Sequence changes in a minibinder against a Leptonema illini KNR4-like protein

The target was the KNR4-like cell wall assembly/cell proliferation coordinating protein from Leptonema illini.

Target sequence: MGYPMRWTSQFSAVDKLQIIEIEETLGVVFPKDFSDILRQYPLGSSEDEVIDFGQFKEKVFAGLLNVGEPDDLITVAKSMGDALPENTVPFGTDPFGNLFCFRWMNSGEPQVVYWDHETYGRTEDIEKSIFFVAASWKEFLSKLYTPA

Starting minibinder sequence: MSERLLEVIARYLVREQDKSPRLKELIEEAGGDPRKIMRYVIESGEVPFEPKTERDIRKVLNS

Modelled complex:
């Protein structure tokens, strides 16, 4: 296989206990591979930055949310309130205020979904603002690419 | 953020320009140049980019 994807962050790595606090506060357990990346690269950017899914082409994955300010993962999750379905937690952003989220459909590993703020503003059915991206964190990463 | 990603964002704004007359004016003034599009758009405040993205764009524009 190739080399692991590279990440960068302007923030220092955080303690595993800070990730556990996030999980306890939000009532979820993140995939281990995601937790390892988040703690090492808070508010981090991946080397591969673009993804296609469903109707969306060349959507930008702008990076991870933070552990602490700015763009703290807990703060963003709480600010969304009822705009997100149950068991849906944002982990990353695009350039325009849309969100990449984990969504747990069962007790297993979460899928990755995309929340579109423009669609949300035009409908009362919040499920219409949610679009499937990938079946897992690993699949999400495998779908990212560098634009030509 | 790479120069190529800046170009991806600029292409997206070009595709969406008809949704905002002000955005269309900025793009026309830039003459299709992705760096000029992004500079004019950032300076105008017409597009409310997420803070991280705005910082990243400014870093690329200033390199």
């Amino acid at each position: 296989m190739g080399y692991p994807m590279r990440w960068t962050s302007q923030f220092s790595a955080v303690d595993k206990l800070q990730i556990i606090e996030i999980e306890e506060t939000l009532g979820v357990v993140f995939p281990k591979d995601f937790s390892d990346i988040l703690r090492q690269y808070p508010l981090g950017s991946s080397e591969d930055e673009v993804i296609d899914f469903g109707q969306f082409k060349e959507k930008v994955f702008a990076g991870l949310l933070n552990v602490g300010e700015p763009d703290d993962l807990i703060t963003v999750a709480k600010s969304m309130g009822d705009a997100l379905p149950e068991n849906t937690v944002p982990f990353g952003t695009d350039p325009f205020g849309n969100l990449f989220c984990f969504r747990w459909m069962n007790s297993g590993e979460p899928q990755v979904v995309y929340w579109d703020h423009e669609t949300y503003g035009r409908t009362e059915d919040i499920e219409k603002s949610i679009f499937f991206v990938a079946a897992s964190w690993k699949e999400f990463l495998s779908k990212l690419y560098t634009p030509a | 953020m790479s120069e190529r990603l800046l170009e991806v964002i600029a292409r997206y704004l070009v595709r969406e320009q008809d949704k905002s007359p002000r955005l269309k004016e900025l793009i026309e003034e830039a003459g299709g140049d992705p760096r000029k599009i992004m500079r004019y758009v950032i300076e105008s405040g017409e597009v409310p980019f997420e803070p991280k993205t705005e910082r990243d764009i400014r870093k690329v524009l200033n390199s």

All structures and effects on binding were predicted computationally, and none was measured.

Trial 1 made the binder changes K19→W and K52→D: a far worse predicted binder than the starting design, which remained the incumbent. K52, in helix 4, had rested against target L43 and formed hydrogen bonds to target S45 and the backbone of target A62. K19, in helix 1, had only grazed target E118. Aspartate is short, negatively charged and unable to donate hydrogen bonds as lysine does, so loss of the K52 contacts was a plausible cause. However, the variant could not be placed reliably on the target, and neither change was isolated.

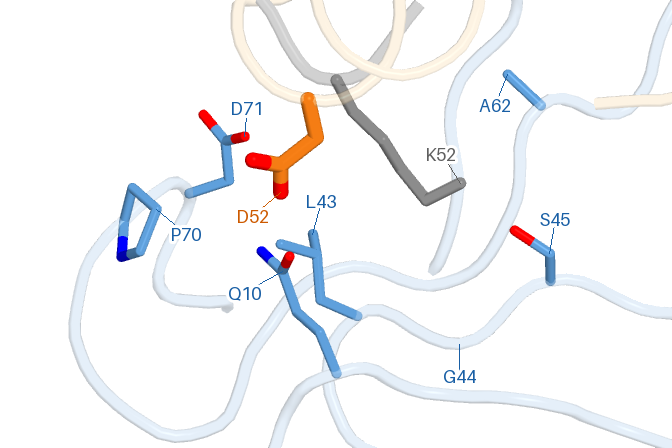
Binder K52→D overlaid on the incumbent's pose, with the old side chain in gray, the new one in orange and target residues, including L43, S45 and A62, in blue. Throughout, dashed lines are the polar contacts of just the one model drawn; some don't hold up in repeat predictions, and the text doesn't count them.

In trial 2, R4→I with K19→V was predicted to give much worse binding, and both changes were dropped. R4, near the start of helix 1, had lain against P147 and A148 at the target's C-terminus. No dependable binding arrangement emerged, so the new contacts were unknown. Both replacements are β-branched and may have suited the helix poorly. The variant also shared the loss of K19 with trial 1, despite that residue's marginal contact.

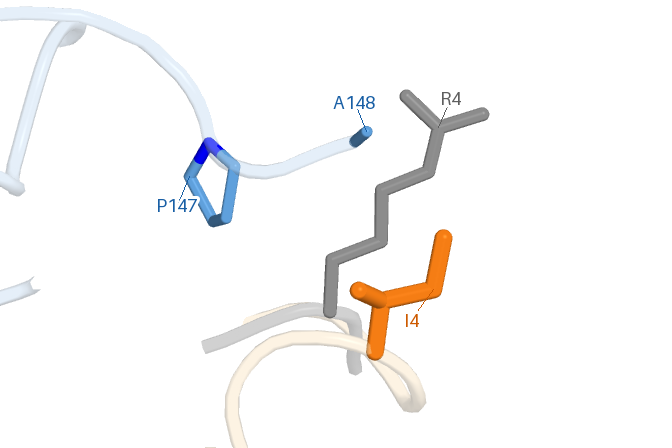
Binder R4→I overlaid on the incumbent's pose, beside target P147 and A148.

Per the model, E50→S with D56→S in trial 3 probably lowered affinity for the target. Binder E50, in a loop, had made a backbone-to-backbone hydrogen bond with target P95, packed against target P95 and G97, and hydrogen-bonded to the G97 backbone. Serine kept only the backbone bond to P95. In helix 4, S56 lost the faint contact that D56 had made with target S45. Binder I9 and F49 gained contact with target P95, and binder K52 bonded to the backbone of target L43, but these gains did not compensate. Serine may have been too short at position 50, although an effect of D56→S could not be excluded.

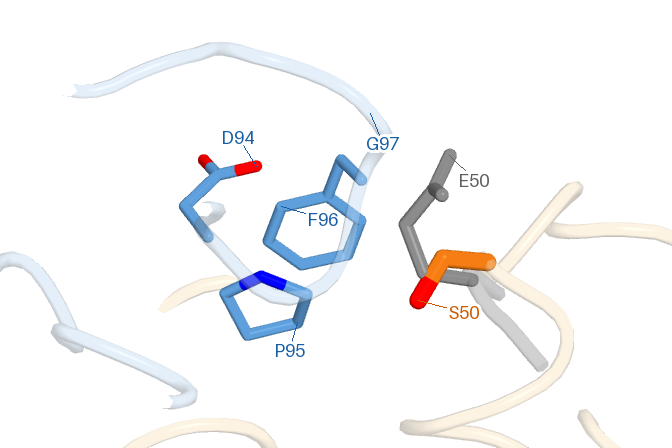
Binder E50→S beside target D94, P95, F96 and G97.

Following L5→R and K52→P in trial 4, the modelled complex was far less stable and had no reliable geometry. L5, in helix 1, had packed against target E49 and V60, and arginine put a long, charged side chain in its place. Proline could not reproduce the side-chain hydrogen bonds of K52 and may also have distorted helix 4. Either change could have been responsible, and the starting design was retained.

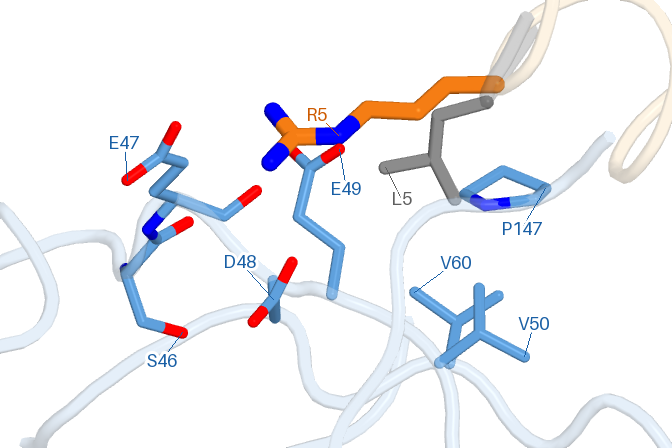
Binder L5→R overlaid on the incumbent's pose, among target residues including E49, V50, V60 and P147.

Trial 5 combined L5→M and Y12→K: essentially no change in predicted binding. Methionine kept the contacts with target E49 and V60 and also reached target V50, as a flexible nonpolar side chain might. Further along helix 1, K12 exchanged the tyrosine's contact with target F96 for a hydrogen bond to the backbone of target E58. Binder R55 gained a salt bridge to target D71, while binder R4 left target P147 and bonded to the backbone of target A148. Gains and losses may have cancelled, and neither change was kept.

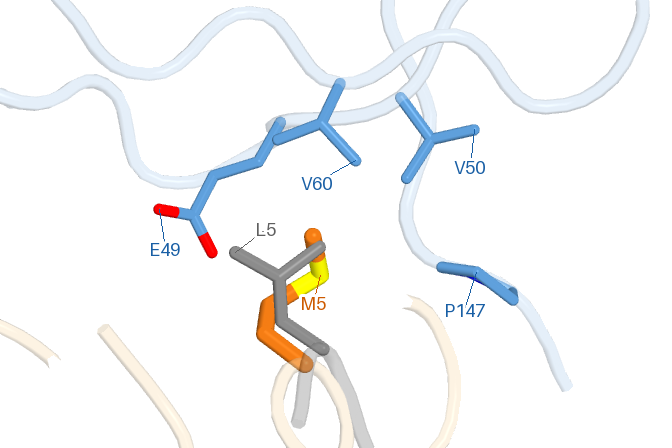
Binder L5→M with target E49, V50, V60 and P147.

In trial 6, Y12→F with F49→W left predicted binding about the same, and the incumbent stood. F12 lay against target F96 as tyrosine had, suggesting that the hydroxyl contributed little. In the binder loop, the larger ring of W49 covered target P95 as well as F96. Its neighbour, binder E50, shifted from target G97 to T93 and came near the like charge of target D71, which may have offset the added packing.

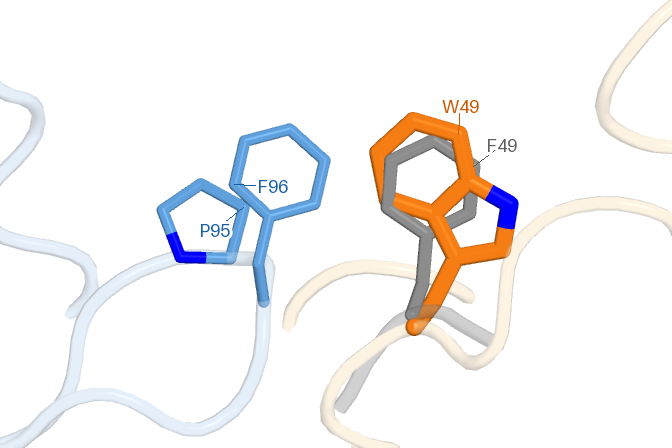
Binder F49→W beside target P95 and F96.

Per the model, T53→S in trial 7 probably raised affinity for the target, and this variant became the incumbent. Serine, in helix 4, touched target P95 just as threonine had, and binder F49 now reached P95 too. As the only change, the removal of a methyl group accounted for the improvement. It may have let the binder settle more closely around the proline.

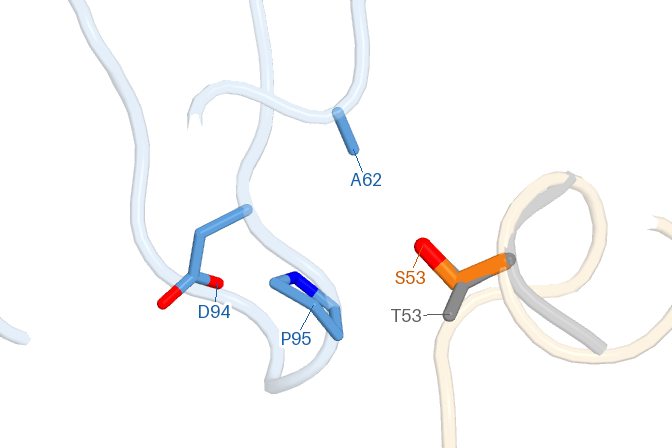
Binder T53→S with target A62, D94 and P95.

Following R15→F and K52→M in trial 8, the complex was predicted to be far less stable, and the binder could not be positioned with confidence. R15, in helix 1, had made no consistent target contact. Methionine preserves much of lysine's length but lacks the amino group available for bonding to target S45 and the A62 backbone. Together with trials 1 and 4, this suggested a need for a positively charged hydrogen-bond donor at position 52, although each of those variants, like this one, carried a second change.

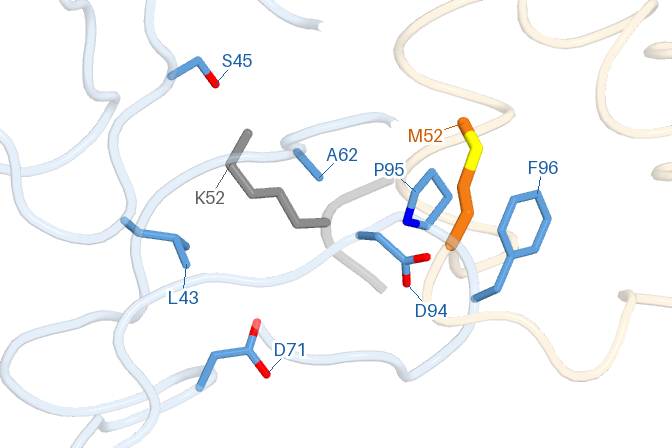
Binder K52→M overlaid on the incumbent's pose, near target residues including L43, S45 and A62.

Trial 9 introduced Y12→E and E50→Q: a better predicted binder, with both changes carried forward. E12 kept the contact with target F96 and added packing and a salt bridge with target K59, although it also approached the like charge of target D94. Q50 preserved the backbone bond to target P95 and the packing against P95 and G97 while shedding a negative charge. Binder R15 now formed a salt bridge with target E58 and a hydrogen bond to the backbone of target K57. Binder I9 reached target P95, and binder S2 lost a hydrogen bond to target E49. The new polar contacts along helix 1 offered a reasonable explanation, but the contributions of the two changes were not separated.

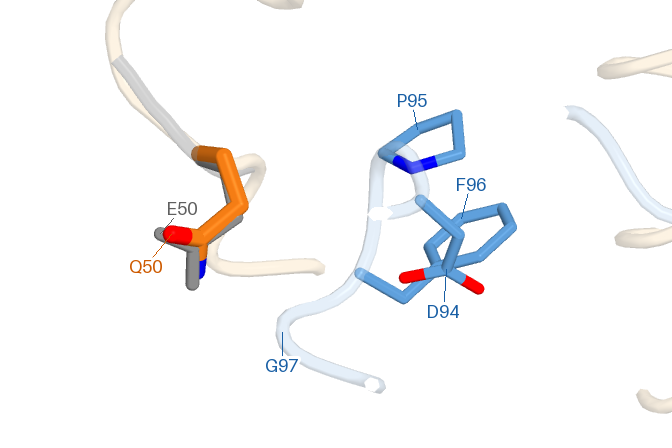
Binder E50→Q beside target D94, P95, F96 and G97.

In trial 10, K19→F alone was predicted to give much worse binding and was discarded. Lysine had only brushed target E118, and phenylalanine made no lasting contact, so the local contacts did not explain the loss. Elsewhere on helix 1, R15 lost its bonds to target K57 and E58, and E12 no longer packed against target K59, although R4 bonded to the backbone of target A148 and I9 reached target F96. K19 may have helped indirectly, through its charge or by positioning the helix. Its removal could therefore have contributed to trials 1 and 2 as well.

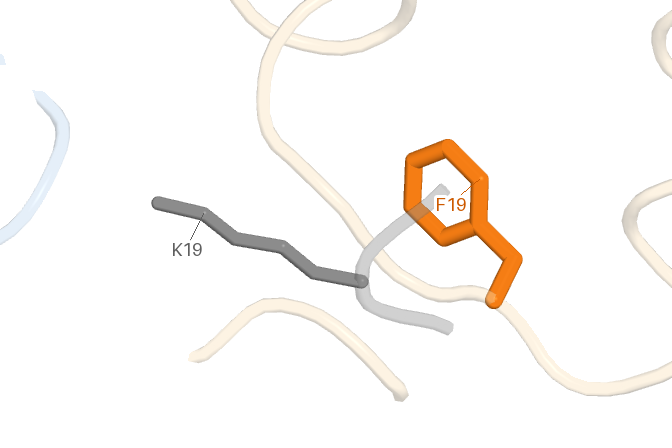
Binder K19→F, with the old binder overlaid on the new pose and no target residue near enough to draw.

Per the model, F49→W with S53→Y in trial 11 probably lowered affinity sharply. W49 retained contact with target P95 and F96, and Y53 touched target A62 in addition to P95. However, binder K52 lost its hydrogen bond to the A62 backbone, and binder Q50 moved from target G97 to T93. Because tryptophan had been tolerated in trial 6, tyrosine was the likelier cause, perhaps by crowding the site used by K52. That reading agreed with the earlier advantage of serine over threonine.

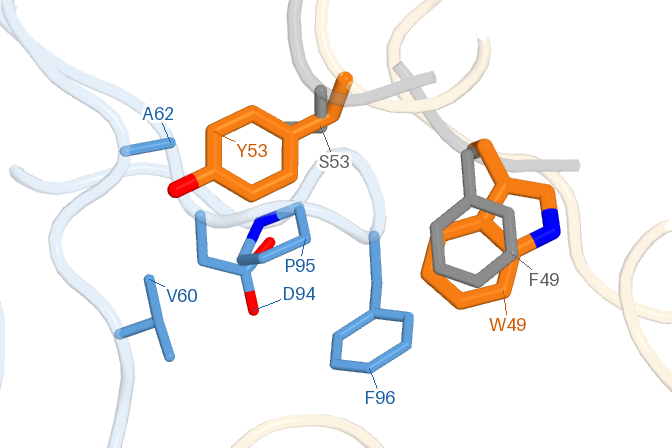
Binder S53→Y and F49→W with target V60, A62, D94, P95 and F96.

Following F49→D in trial 12, the modelled complex was far less stable, and F49 was retained. The phenyl ring had lain against target P95 and F96, whereas aspartate made no persistent contact. The adjacent binder residue Q50 also lost its backbone hydrogen bond to target P95. A small, charged side chain appeared poorly suited to this nonpolar patch, where the ring probably helped hold the binder loop in place.

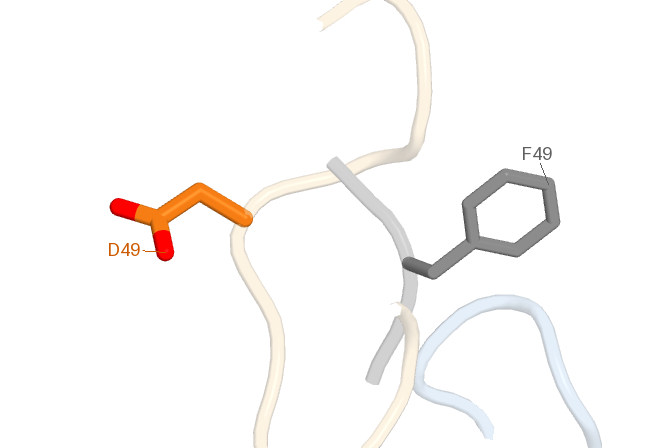
Binder F49→D, with the old binder overlaid on the new pose and no target residue within drawing range.

Trial 13 tested E12→R: a worse predicted binder, so glutamate stayed. Arginine still touched target F96 but reversed the charge pairing, forming a salt bridge with target D94 while sitting near the like charge of target K59. Binder R15 again lost its bonds to target K57 and E58. Pairing with K59 thus seemed more useful than pairing with D94, possibly because it kept R15 within reach of the target.

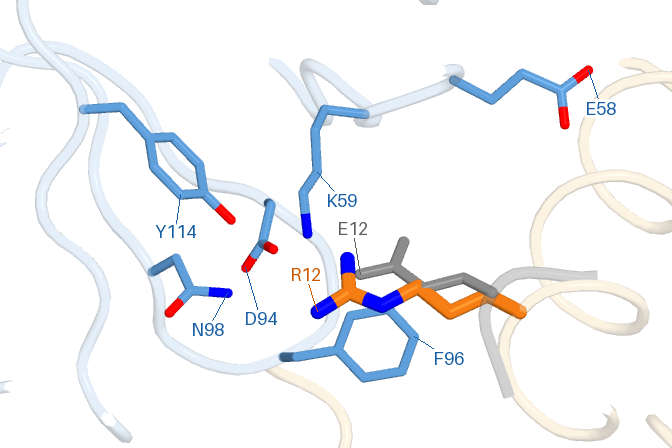
Binder E12→R among target residues including E58, K59, D94 and F96.

In trial 14, the binder changes R4→A and K59→R made little difference to predicted binding and were not adopted. Alanine kept the contact with target P147 but lost that with A148. The binder's own position 59, in helix 4, had no consistent target contact as either lysine or arginine. The long side chain of R4 therefore appeared dispensable, which pointed to K19→V, or to isoleucine specifically, as the problem in trial 2.

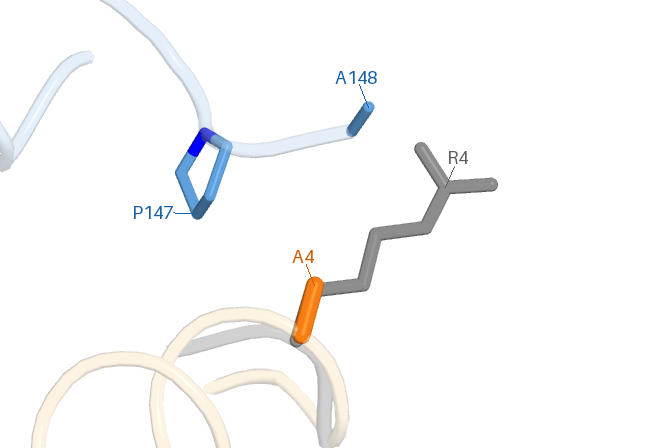
Binder R4→A beside target P147 and A148.

Per the model, P48→K with K52→R in trial 15 probably increased affinity, and both changes entered the incumbent. K52 had hydrogen-bonded to target S45 and the A62 backbone. R52 instead bonded to the backbones of target L43 and L64 and packed against target L43 and G63. Arginine's broad guanidinium group is well suited to bridging backbone carbonyls. In the binder loop, K48 only skimmed target P95 and F96, where proline had made no regular contact. The contacts favored R52 as the explanation, but a benefit from freeing the loop of proline remained possible.

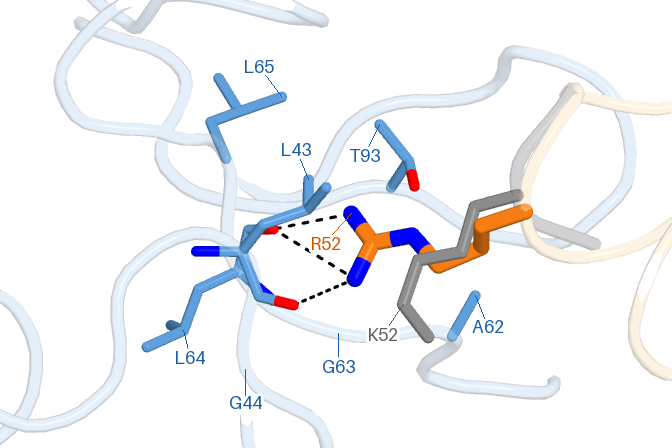
Binder K52→R among target residues including L43, A62, G63 and L64.

Following L5→D and E12→Q in trial 16, the complex was predicted to be far less stable. L5 had contacted target E49, V60 and P147, whereas aspartate touched only E49 and brought a like charge close to it. Q12 still lay against target K59 and F96 but lost the salt bridge. Binder V8 gained contact with target V60. Repulsion at position 5 and the missing ion pair at position 12 could both have contributed, and neither change was kept.

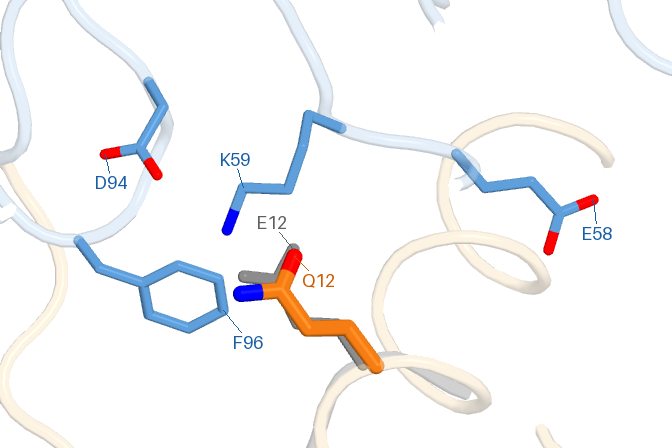
Binder E12→Q with target E58, K59, D94 and F96.

Trial 17 tested L5→A: no appreciable change in predicted binding, so the incumbent remained. Alanine kept contact with target E49 but not V60 or P147, and binder V8 also lost P147. New hydrogen bonds, from binder S2 to target E49 and from binder R4 to the backbone of target P147, may have compensated. Leucine's bulk thus appeared unnecessary, suggesting that trial 16 had suffered more from its altered charges than from reduced size at position 5.

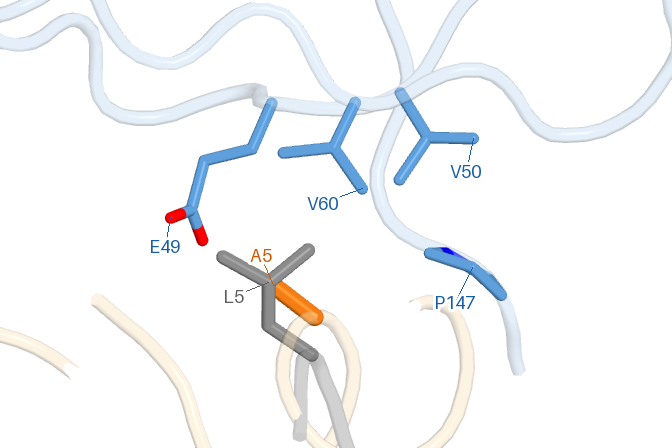
Binder L5→A with target E49, V50, V60 and P147.

The best design overall came from trial 15. It carried Y12→E, P48→K, E50→Q, K52→R and T53→S, had a confidently modelled interface, and was predicted to bind far better than the starting design.

Final sequence: MSERLLEVIARELVREQDKSPRLKELIEEAGGDPRKIMRYVIESGEVKFQPRSERDIRKVLNS

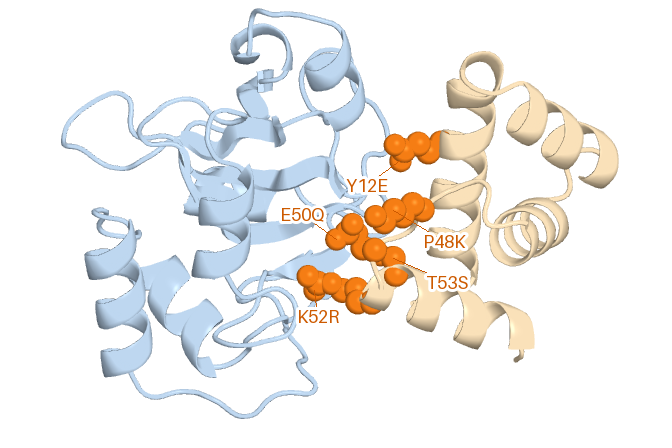
The final complex, with the target in pale blue, the binder in pale orange and side chains that differ from the start as orange spheres.

Overall, the predictions favored a binder that surrounded target P95 and F96 with nonpolar side chains, supplied by I9, L13, V47 and an aromatic residue at position 49. Beside them, they favored a small serine at position 53 and a residue such as glutamine at position 50, long enough to pack while its backbone bonded to target P95. Position 52 did best with a long, positively charged hydrogen-bond donor, with arginine reaching the backbones of target L43 and L64. Along helix 1, the preferred charges complemented the target, with binder E12 facing target K59 and binder R11 and R15 facing target E58. Positions 4 and 5 each tolerated alanine. Single changes argued against aspartate at binder position 49, arginine at 12 and phenylalanine at 19, where every variant lacking lysine fared far worse. Paired changes argued, less directly, against a bulky residue at 53, a charge at 5 and loss of the basic side chain at 52.